User: My target is a DUF2795 domain-containing protein from Cupriavidus: MTQKQTDQGKSGSSGKGAAQGGKGGEGGREEPSPIDVQKSLKGIDFPATKDDILSRARDGGASEEVMAELEQLPERDYDSPAEISRELGKLH

My starting design is an antibody Fv: VH: EVQLVQSGAEVKKPGASVKVSCKASGYTVTDYSTHWVRQAPGQGLEWIGYIYLFYEIISYRRKFQGRVTMTADTSTSTVYMELSSLRSEDTAVYYCARGDDETFSFDYWGQGTLVTVSS VL: DVQVTQSPSSLSASVGDRVTITCRSSQSLLGPSGNNRLSWYLHKPGKAPQLLIYEASNLESGVPDRFSGSGSGTDFTLTISSLQPEDFATYYCQQAVNATVTFGQGTKVEIK

Co-folded model of the target and the binder:
């Protein structure tokens, strides 16, 4: 149940490939769930650079959508998962 | 109500190992980091490391690397710290504490477990 | 590891006194978001430590407002505006940069 949905009414998946806003992928593109981003970082060591985060996520099986989100992180050292989440939240 | 309840005092001989438990209640243990901090007699507080179950992070202070192991049993909401190759200078009160990974502050602490290492 | 050093190591004071304890760091504790990664704790023998202040100046819920924290970067201060009988304890500052934690050596506040 939960949320399924995939939901969001989903549906959104139809139709628009990429679009809106940024160019870089945010607007019409389907955003990865926060849970999917977090799962891709399991086992990460801190402190972590942006490259460390991308490498860990790739090795953790992150989807293309998750990788695209993480590519937008600023270049800096991160000391905790909360710092990553905060920077990702600024992208929305 | 948030609580952390630790296992009872232990007396060990040099070279042995000790495993201290920390049972969490009042919150979901996977959603927070759990840190271990000790205090030797007459000394200040010394951080040992932490485990953060959701992210599968386990990190140890370098001084303890190789002698400490942190594990958990989520079905009982219990975190464990095992310290091996004990020496007399490991005599201390060992605390578990809940950490917030935004602030790295420790808002709830267990009552402490005295581990005495003596011949 | 980043080191933090408290001053003084001990002090004697009377109920009602204003008490000031400093914590100095070997490098800046200011995080990328502008938040200082410094906390203050009170610790009494036989009891668990108690969080007083987080992020240098934020009072933890349930802590009396006679406690306050100030400072940024490398220099921090804990102030107790009017010392109460329950405040005789050892106080620790704690840093958390580079994903590691270090405590100051402690400041023992004793009754005069």
């Amino acid at each position: 149940m939960t949320q399924k949905q995939t939901d969001q009414g989903k549906s959104g998946s139809s139709g628009k490939g990429a679009a809106q806003g940024g160019k870089g992928g945010e607007g019409g593109r389907e955003e990865p769930s926060p849970i999917d981003v977090q799962k891709s970082l399991k086992g990460i060591d801190f402190p972590a650079t942006k490259d460390d985060i991308l490498s860990r996520a790739r090795d953790g099986g992150a989807s293309e959508e998750v990788m695209a989100e993480l590519e937008q992180l600023p270049e800096r050292d991160y000391d905790s998962p909360a710092e990553i989440s905060r920077e990702l939240g600024k992208l929305h | 109500e948030v609580q952390l309840v630790q296992s009872g005092a232990e007396v060990k001989k040099p070279g042995a190992s000790v495993k201290v438990s920390c049972k969490a209640s009042g919150y979901t243990v996977t959603d927070y980091s759990t840190h271990w901090v000790r205090q030797a007699p007459g000394q200040g507080l010394e951080w040992i490391g932490y485990i953060y179950l959701f992210y599968e992070i386990i990190s140890y202070r370098r001084k303890f690397q190789g002698r400490v192991t942190m594990t958990a049993d989520t079905s009982t909401s219990t975190v464990y710290m095992e310290l091996s190759s004990l020496r007399s200078e490991d005599t201390a009160v060992y605390y578990c504490a809940r950490g917030d990974d935004e602030t790295f502050s420790f808002d709830y602490w267990g009552q402490g477990t005295l581990v005495t290492v003596s011949s | 590891d980043v080191q933090v050093t408290q001053s003084p190591s001990s002090l004697s004071a009377s109920v009602g006194d204003r008490v000031t304890i400093t914590c100095r760091s070997s490098q800046s504790l200011l995080g990328p978001s502008g938040n200082n990664r410094l906390s203050w704790y009170l610790h009494k023998p036989g009891k668990a430590p108690q969080l007083l202040i987080y992020e240098a100046s934020n009072l933890e819920s349930g802590v009396p407002d006679r406690f306050s924290g100030s400072g940024s970067g490398t220099d921090f201060t804990l102030t107790i505006s009017s010392l109460q009988p329950e405040d005789f304890a050892t106080y620790y500052c704690q840093q958390a940069v580079n994903a590691t934690v270090t405590f100051g050596q402690g400041t023992k506040v004793e009754i005069k």

How does it sit on the target?

Reply: All structures and binding effects here are computed predictions, not laboratory measurements. Numbering runs sequentially along each chain.

The heavy-chain CDR-H2 loop lies against target Q38, K42, G43, I44, F46 and P81, while CDR-H3 meets target S80, A82 and R86 around the start of a helix. The light-chain loops reach target F46, P47, R76, D79 and E83.

User: Is a candidate with heavy-chain D100N/light-chain S33D predicted to outperform the start at binding?

Reply: Heavy-chain D100 has no stable target contact, and light-chain S33 only grazes target R86. The candidate is predicted to outperform the start, so both edits carry forward. The pose shifts, bringing light-chain R37 near the similarly charged target R76, and light-chain D33 forms a salt bridge with target R86. That bridge may explain the gain, though heavy-chain N100, still without a lasting contact, could contribute.

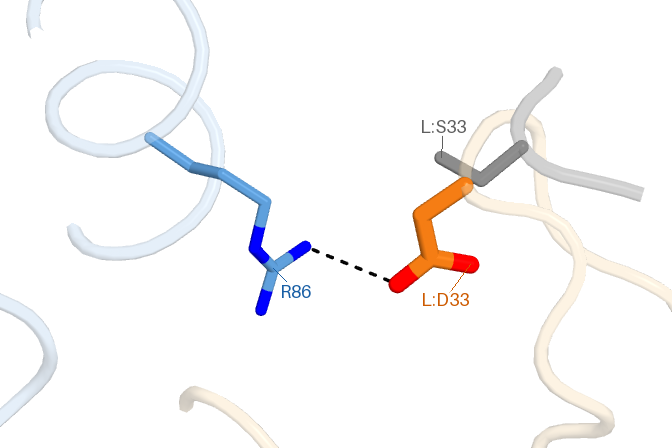
Light-chain S33D beside target R86, with the old side chain gray, the new one orange and the target blue. Each close-up shows one of several predicted models, with close polar atoms joined by dashes; the discussion ignores those that don't recur across predictions.

User: Suppose heavy-chain Y55M/I57L were present. Would its predicted binding be poorer than that of the best design so far?

Reply: Heavy-chain Y55 rests against target Q38 and P81 and shares a backbone hydrogen bond with target G43; heavy-chain I57 touches target F46. Predicted binding is far poorer, with no reliable pose. Losing the aromatic ring or isoleucine's branching pattern may spoil the fit.

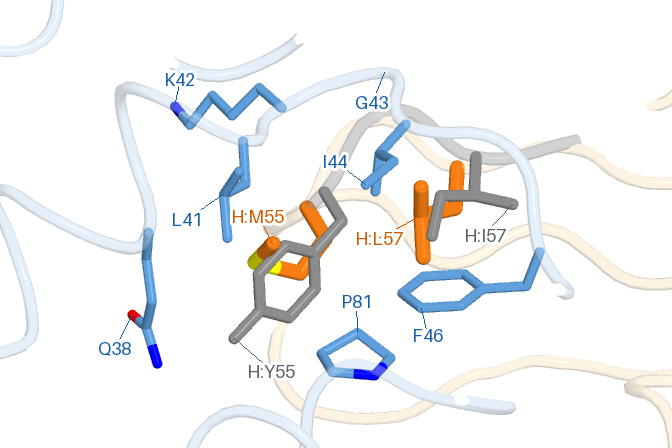
Heavy-chain Y55M/I57L with target Q38, G43, F46 and P81.

User: Is heavy-chain D101H worth synthesizing, going by its predicted binding?

Reply: Heavy-chain D101 nestles against target S80 and A82, hydrogen-bonding to S80 through its own backbone and to the backbone of A82. The candidate probably isn't worth making, as modelled binding is far worse. No dependable pose emerges. Aspartate suits the exposed backbone amides at a helix's start, and bulkier histidine likely does not.

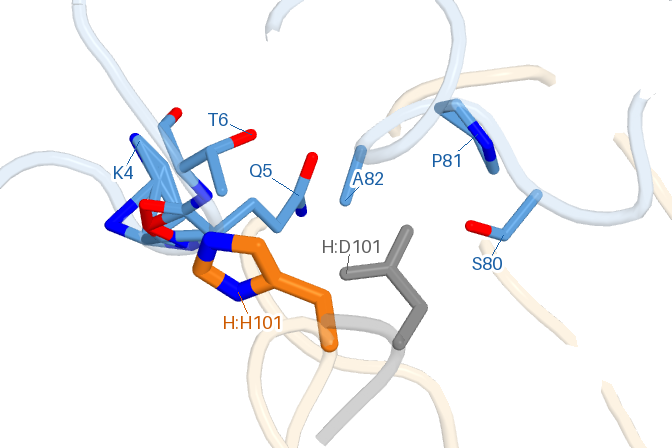
Heavy-chain D101H overlaid on the earlier pose, with target S80, P81 and A82.

User: Does heavy-chain D101E sacrifice computed binding strength?

Reply: This replaces the same aspartate at target S80 and A82, and sacrifices much of the predicted strength. Glutamate keeps the S80 contacts but loses A82, suggesting that charge cannot compensate for extra length.

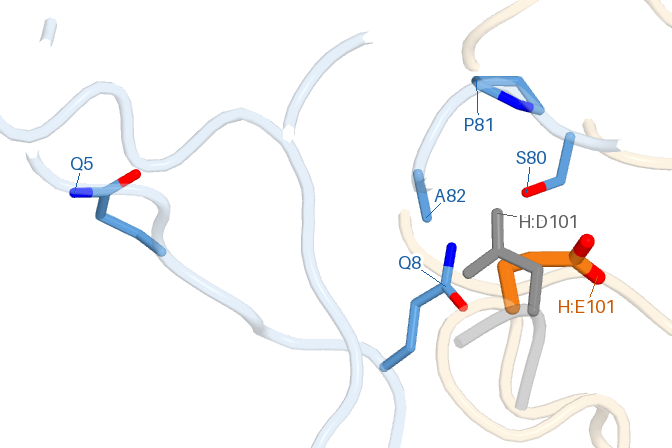
Heavy-chain D101E with target S80, P81 and A82.

User: Does heavy-chain D101N/light-chain P32A leave modelled binding intact?

Reply: The aspartate holds target S80 and A82, and the proline leans on target R76. The pair severely impairs predicted binding, leaving the placement uncertain. Losing either the charge or proline's rigidity could be responsible.

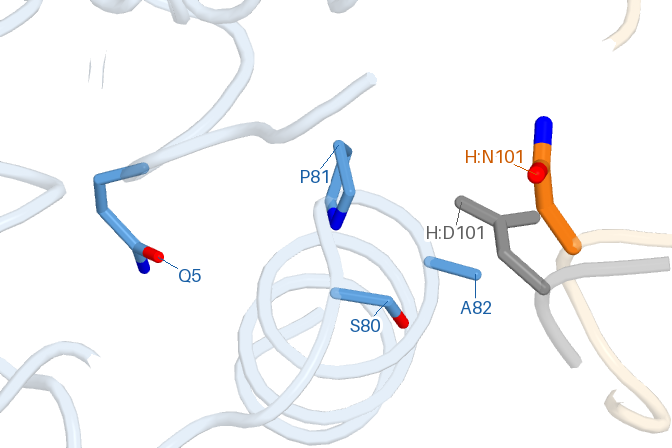
Heavy-chain D101N with target S80, P81 and A82.

User: Does heavy-chain I57L/light-chain A99R outperform the best design so far?

Reply: Both existing residues touch target F46. The candidate is predicted to underperform badly and has no trustworthy pose. Arginine may crowd this hydrophobic spot, though the leucine could also be at fault.

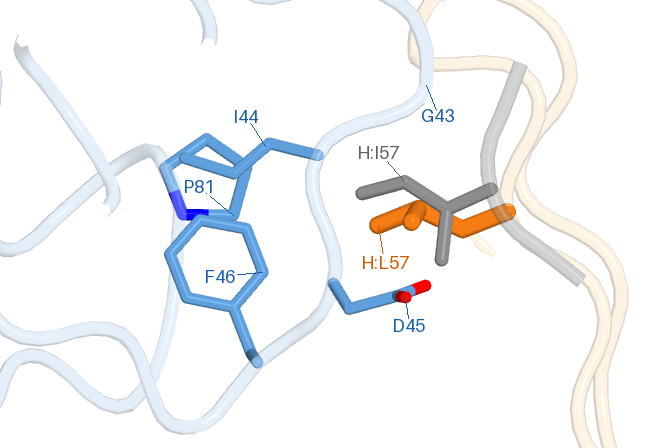
Heavy-chain I57L with target I44 and F46.

User: Suppose heavy-chain Y52F/Y55R were present. Would this be expected to be a poorer binder?

Reply: Both tyrosines lie against target P81, and heavy-chain Y55 also meets target Q38 and G43. The prediction is a much poorer binder, without a settled pose. The missing hydroxyl or the swap of a ring for a flexible cation may disrupt this packing.

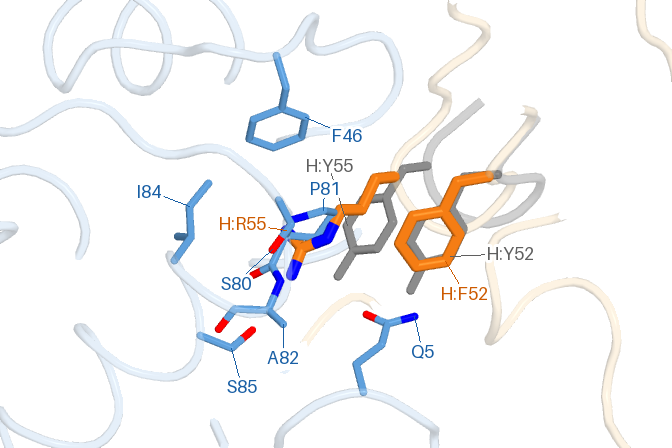
Heavy-chain Y52F/Y55R overlaid on the earlier pose, with target F46 and P81.

User: Is light-chain N98W/A99S worth making if my goal is higher predicted affinity?

Reply: Light-chain N98 makes a backbone hydrogen bond to target D79, and light-chain A99 touches target F46. Expected binding is far worse, so probably not. The new contacts are uncertain, but tryptophan may be too bulky, or serine too polar beside a phenyl ring.

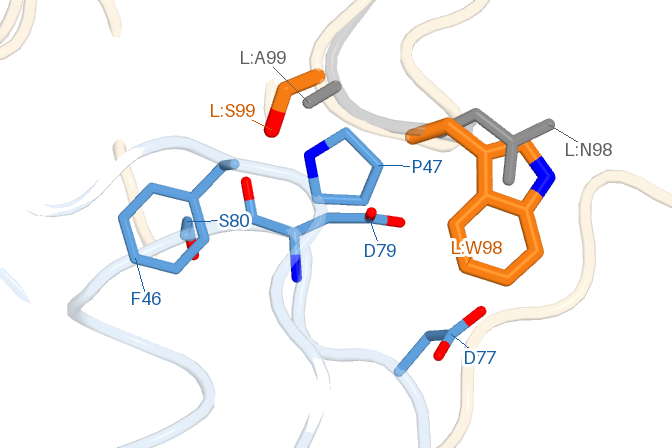
Light-chain N98W/A99S overlaid on the earlier pose, with target F46, P47 and D79.

User: Does heavy-chain F54Y/I57L sacrifice predicted strength?

Reply: The phenylalanine sits against target Q38 and the isoleucine against target F46. Computed strength falls sharply, and no convincing pose appears. Every candidate containing heavy-chain I57L so far fares badly, which casts suspicion on leucine's shape without isolating it.

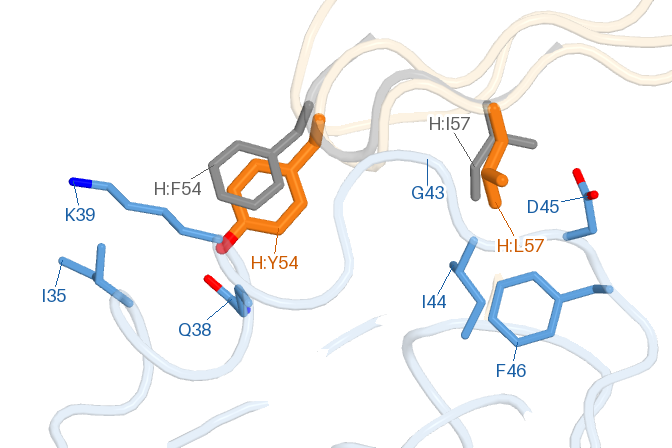
Heavy-chain F54Y/I57L overlaid on the earlier pose, with target Q38, K39 and F46.

User: Does heavy-chain E102D leave computed binding intact?

Reply: Heavy-chain E102 touches target A82 and forms a salt bridge with target R86. The edit impairs predicted binding. The bridge survives in a shifted pose, but the A82 contact goes, plausibly because aspartate is too short to provide both.

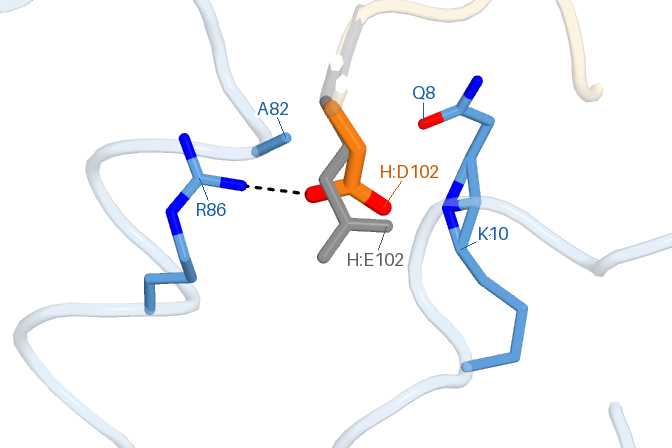
Heavy-chain E102D with target A82 and R86, the old binder overlaid on the new pose.

User: Does heavy-chain F54L/light-chain R37H outperform the best design so far?

Reply: The phenylalanine meets target Q38, while the arginine, near target R76, forms salt bridges with target D79 and E83. The candidate greatly underperforms in the prediction, with no reliable placement. Shorter, mostly neutral histidine probably cannot replace those bridges, and losing the phenyl ring may also matter.

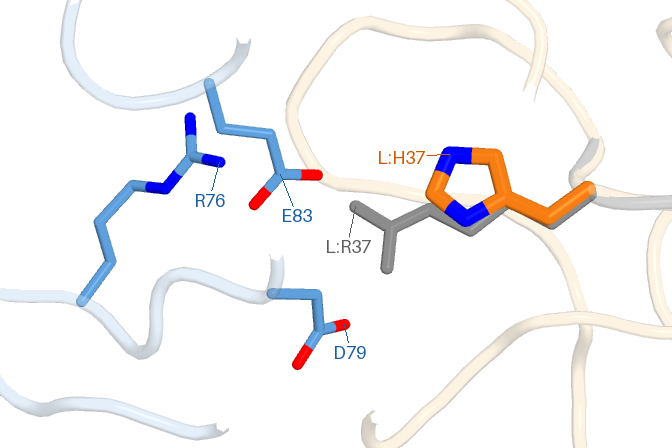
Light-chain R37H overlaid on the earlier pose, with target R76, D79 and E83.

User: Suppose heavy-chain Y55M/I57Y were present. Would expected binding be poorer?

Reply: The existing tyrosine contacts target Q38, G43 and P81, and the isoleucine contacts target F46. Modelled binding is far poorer, and the pose is unresolved. A ring at heavy-chain position 57 apparently cannot make up for one removed at 55, and may itself crowd the site.

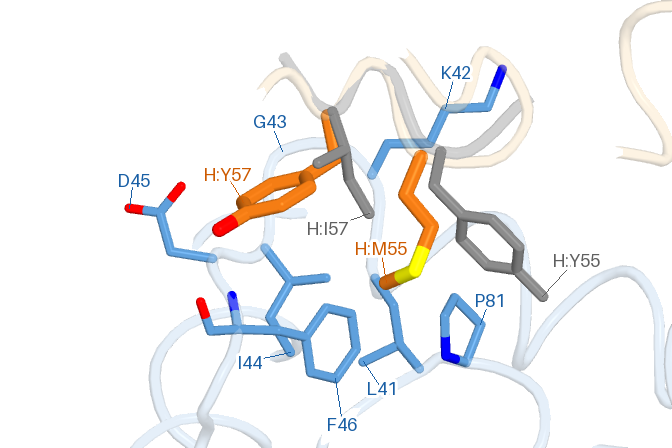
Heavy-chain Y55M/I57Y overlaid on the earlier pose, with target G43, F46 and P81.

User: Is heavy-chain D101Q worth synthesizing?

Reply: The aspartate packs and hydrogen-bonds with target S80 and A82. Predicted binding is far weaker with glutamine, so it is unlikely to be worthwhile. The pose moves, and this residue keeps only its backbone bond to S80. Together, the replacements here suggest a need for both shortness and negative charge.

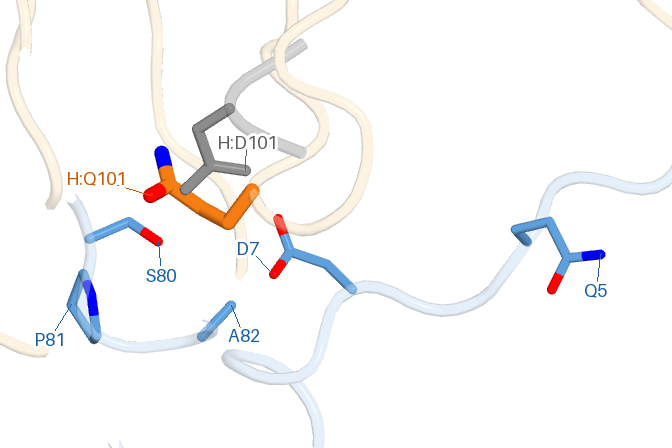
Heavy-chain D101Q with target S80, P81 and A82.

User: Does light-chain N98R sacrifice modelled binding strength?

Reply: The asparagine's backbone hydrogen-bonds to target D79. Predicted strength improves greatly, and the edit carries forward. The pose shifts while that bond persists, so the contacts alone don't explain the gain. A positive charge may suit the acidic target loop containing D77 and D79.

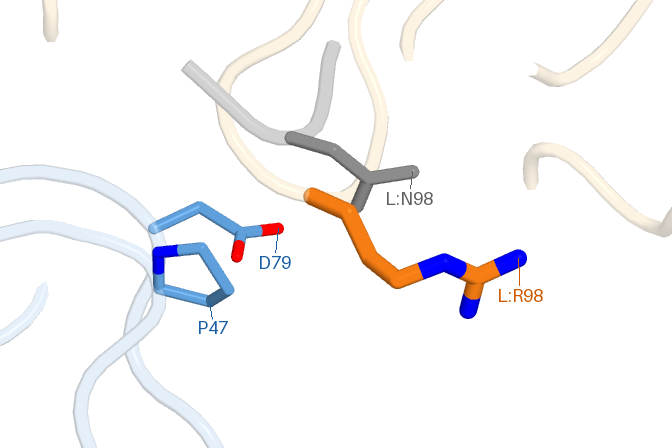
Light-chain N98R with target P47 and D79.

User: Does heavy-chain D31Y/Y55N leave predicted binding intact?

Reply: In the best design so far, heavy-chain D31 touches target D7, and heavy-chain Y55 meets target Q38, L41, G43 and P81. Computed binding is badly impaired, with no credible pose. Small, polar asparagine probably cannot reproduce the ring's packing, although the other edit may share the blame.

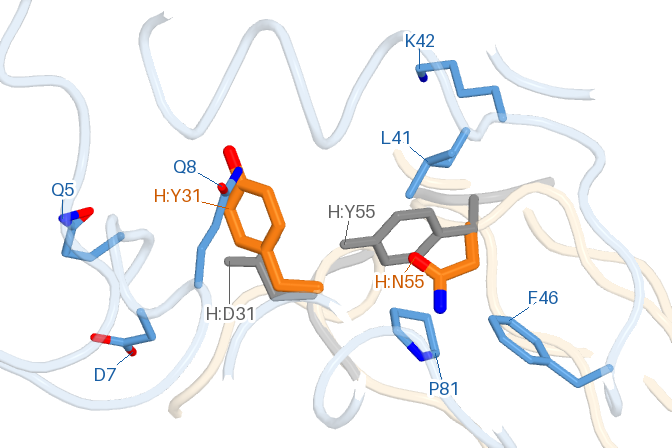
Heavy-chain D31Y/Y55N overlaid on the earlier pose, with target D7, L41 and P81.

User: Does heavy-chain Y32T/L53P outperform the best design so far?

Reply: Heavy-chain Y32 only brushes target D7, and heavy-chain L53 has no persistent contact. The candidate is predicted to bind better, so both edits stay. In a shifted pose, the threonine rests against target S13, while the proline has no steady partner. A smaller side chain may accommodate the target's N-terminal stretch, or proline may stiffen CDR-H2; their effects can't be separated.

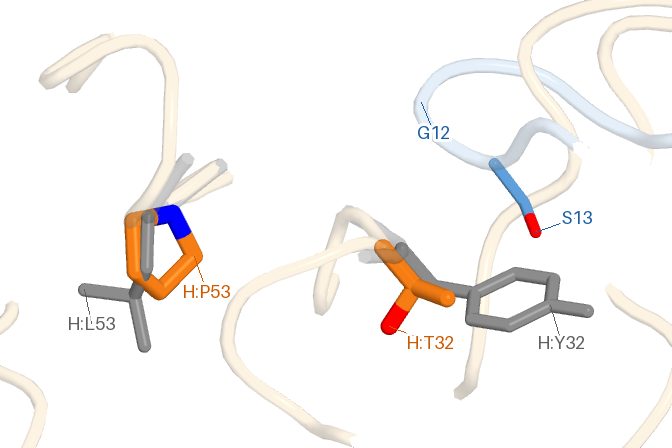
Heavy-chain Y32T/L53P with target G12 and S13, the old binder overlaid on the new pose.

User: Which design ranks highest overall?

Reply: It combines heavy-chain Y32T/L53P/D100N with light-chain S33D/N98R, and is predicted to bind far better than the start, with a confidently modelled interface.

Its sequence is: VH: EVQLVQSGAEVKKPGASVKVSCKASGYTVTDTSTHWVRQAPGQGLEWIGYIYPFYEIISYRRKFQGRVTMTADTSTSTVYMELSSLRSEDTAVYYCARGNDETFSFDYWGQGTLVTVSS VL: DVQVTQSPSSLSASVGDRVTITCRSSQSLLGPDGNNRLSWYLHKPGKAPQLLIYEASNLESGVPDRFSGSGSGTDFTLTISSLQPEDFATYYCQQAVRATVTFGQGTKVEIK

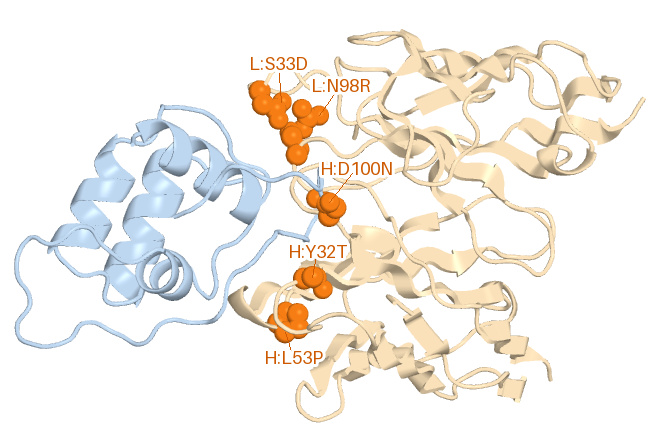
The whole final complex, with the target pale blue, the binder pale orange and side chains that differ from the start as orange spheres.

User: What does this target want from a binder?

Reply: The predictions favor a short acid at heavy-chain 101 against target S80 and A82, and glutamate over aspartate at heavy-chain 102. They also favor keeping aromatic heavy-chain Y52, F54 and Y55 around target Q38 and P81, with hydrophobic heavy-chain I57 and small light-chain A99 against target F46, though that evidence comes from paired edits.

Complementary charge appears useful too: light-chain R37 faces target D79 and E83, light-chain R98 sits by target D79 and P47, and light-chain D33 pairs with target R86 despite lying near target E83. In the final model, heavy-chain D31, E56 and D107 also form salt bridges with target K16, K42 and K10, respectively, but no candidate isolates their value.

The predictions argue against enlarging or neutralizing heavy-chain D101 and, less directly, against removing the CDR-H2 rings, crowding target F46 or giving up the charge of light-chain R37. Even conservative swaps between aspartate and glutamate cost predicted binding here.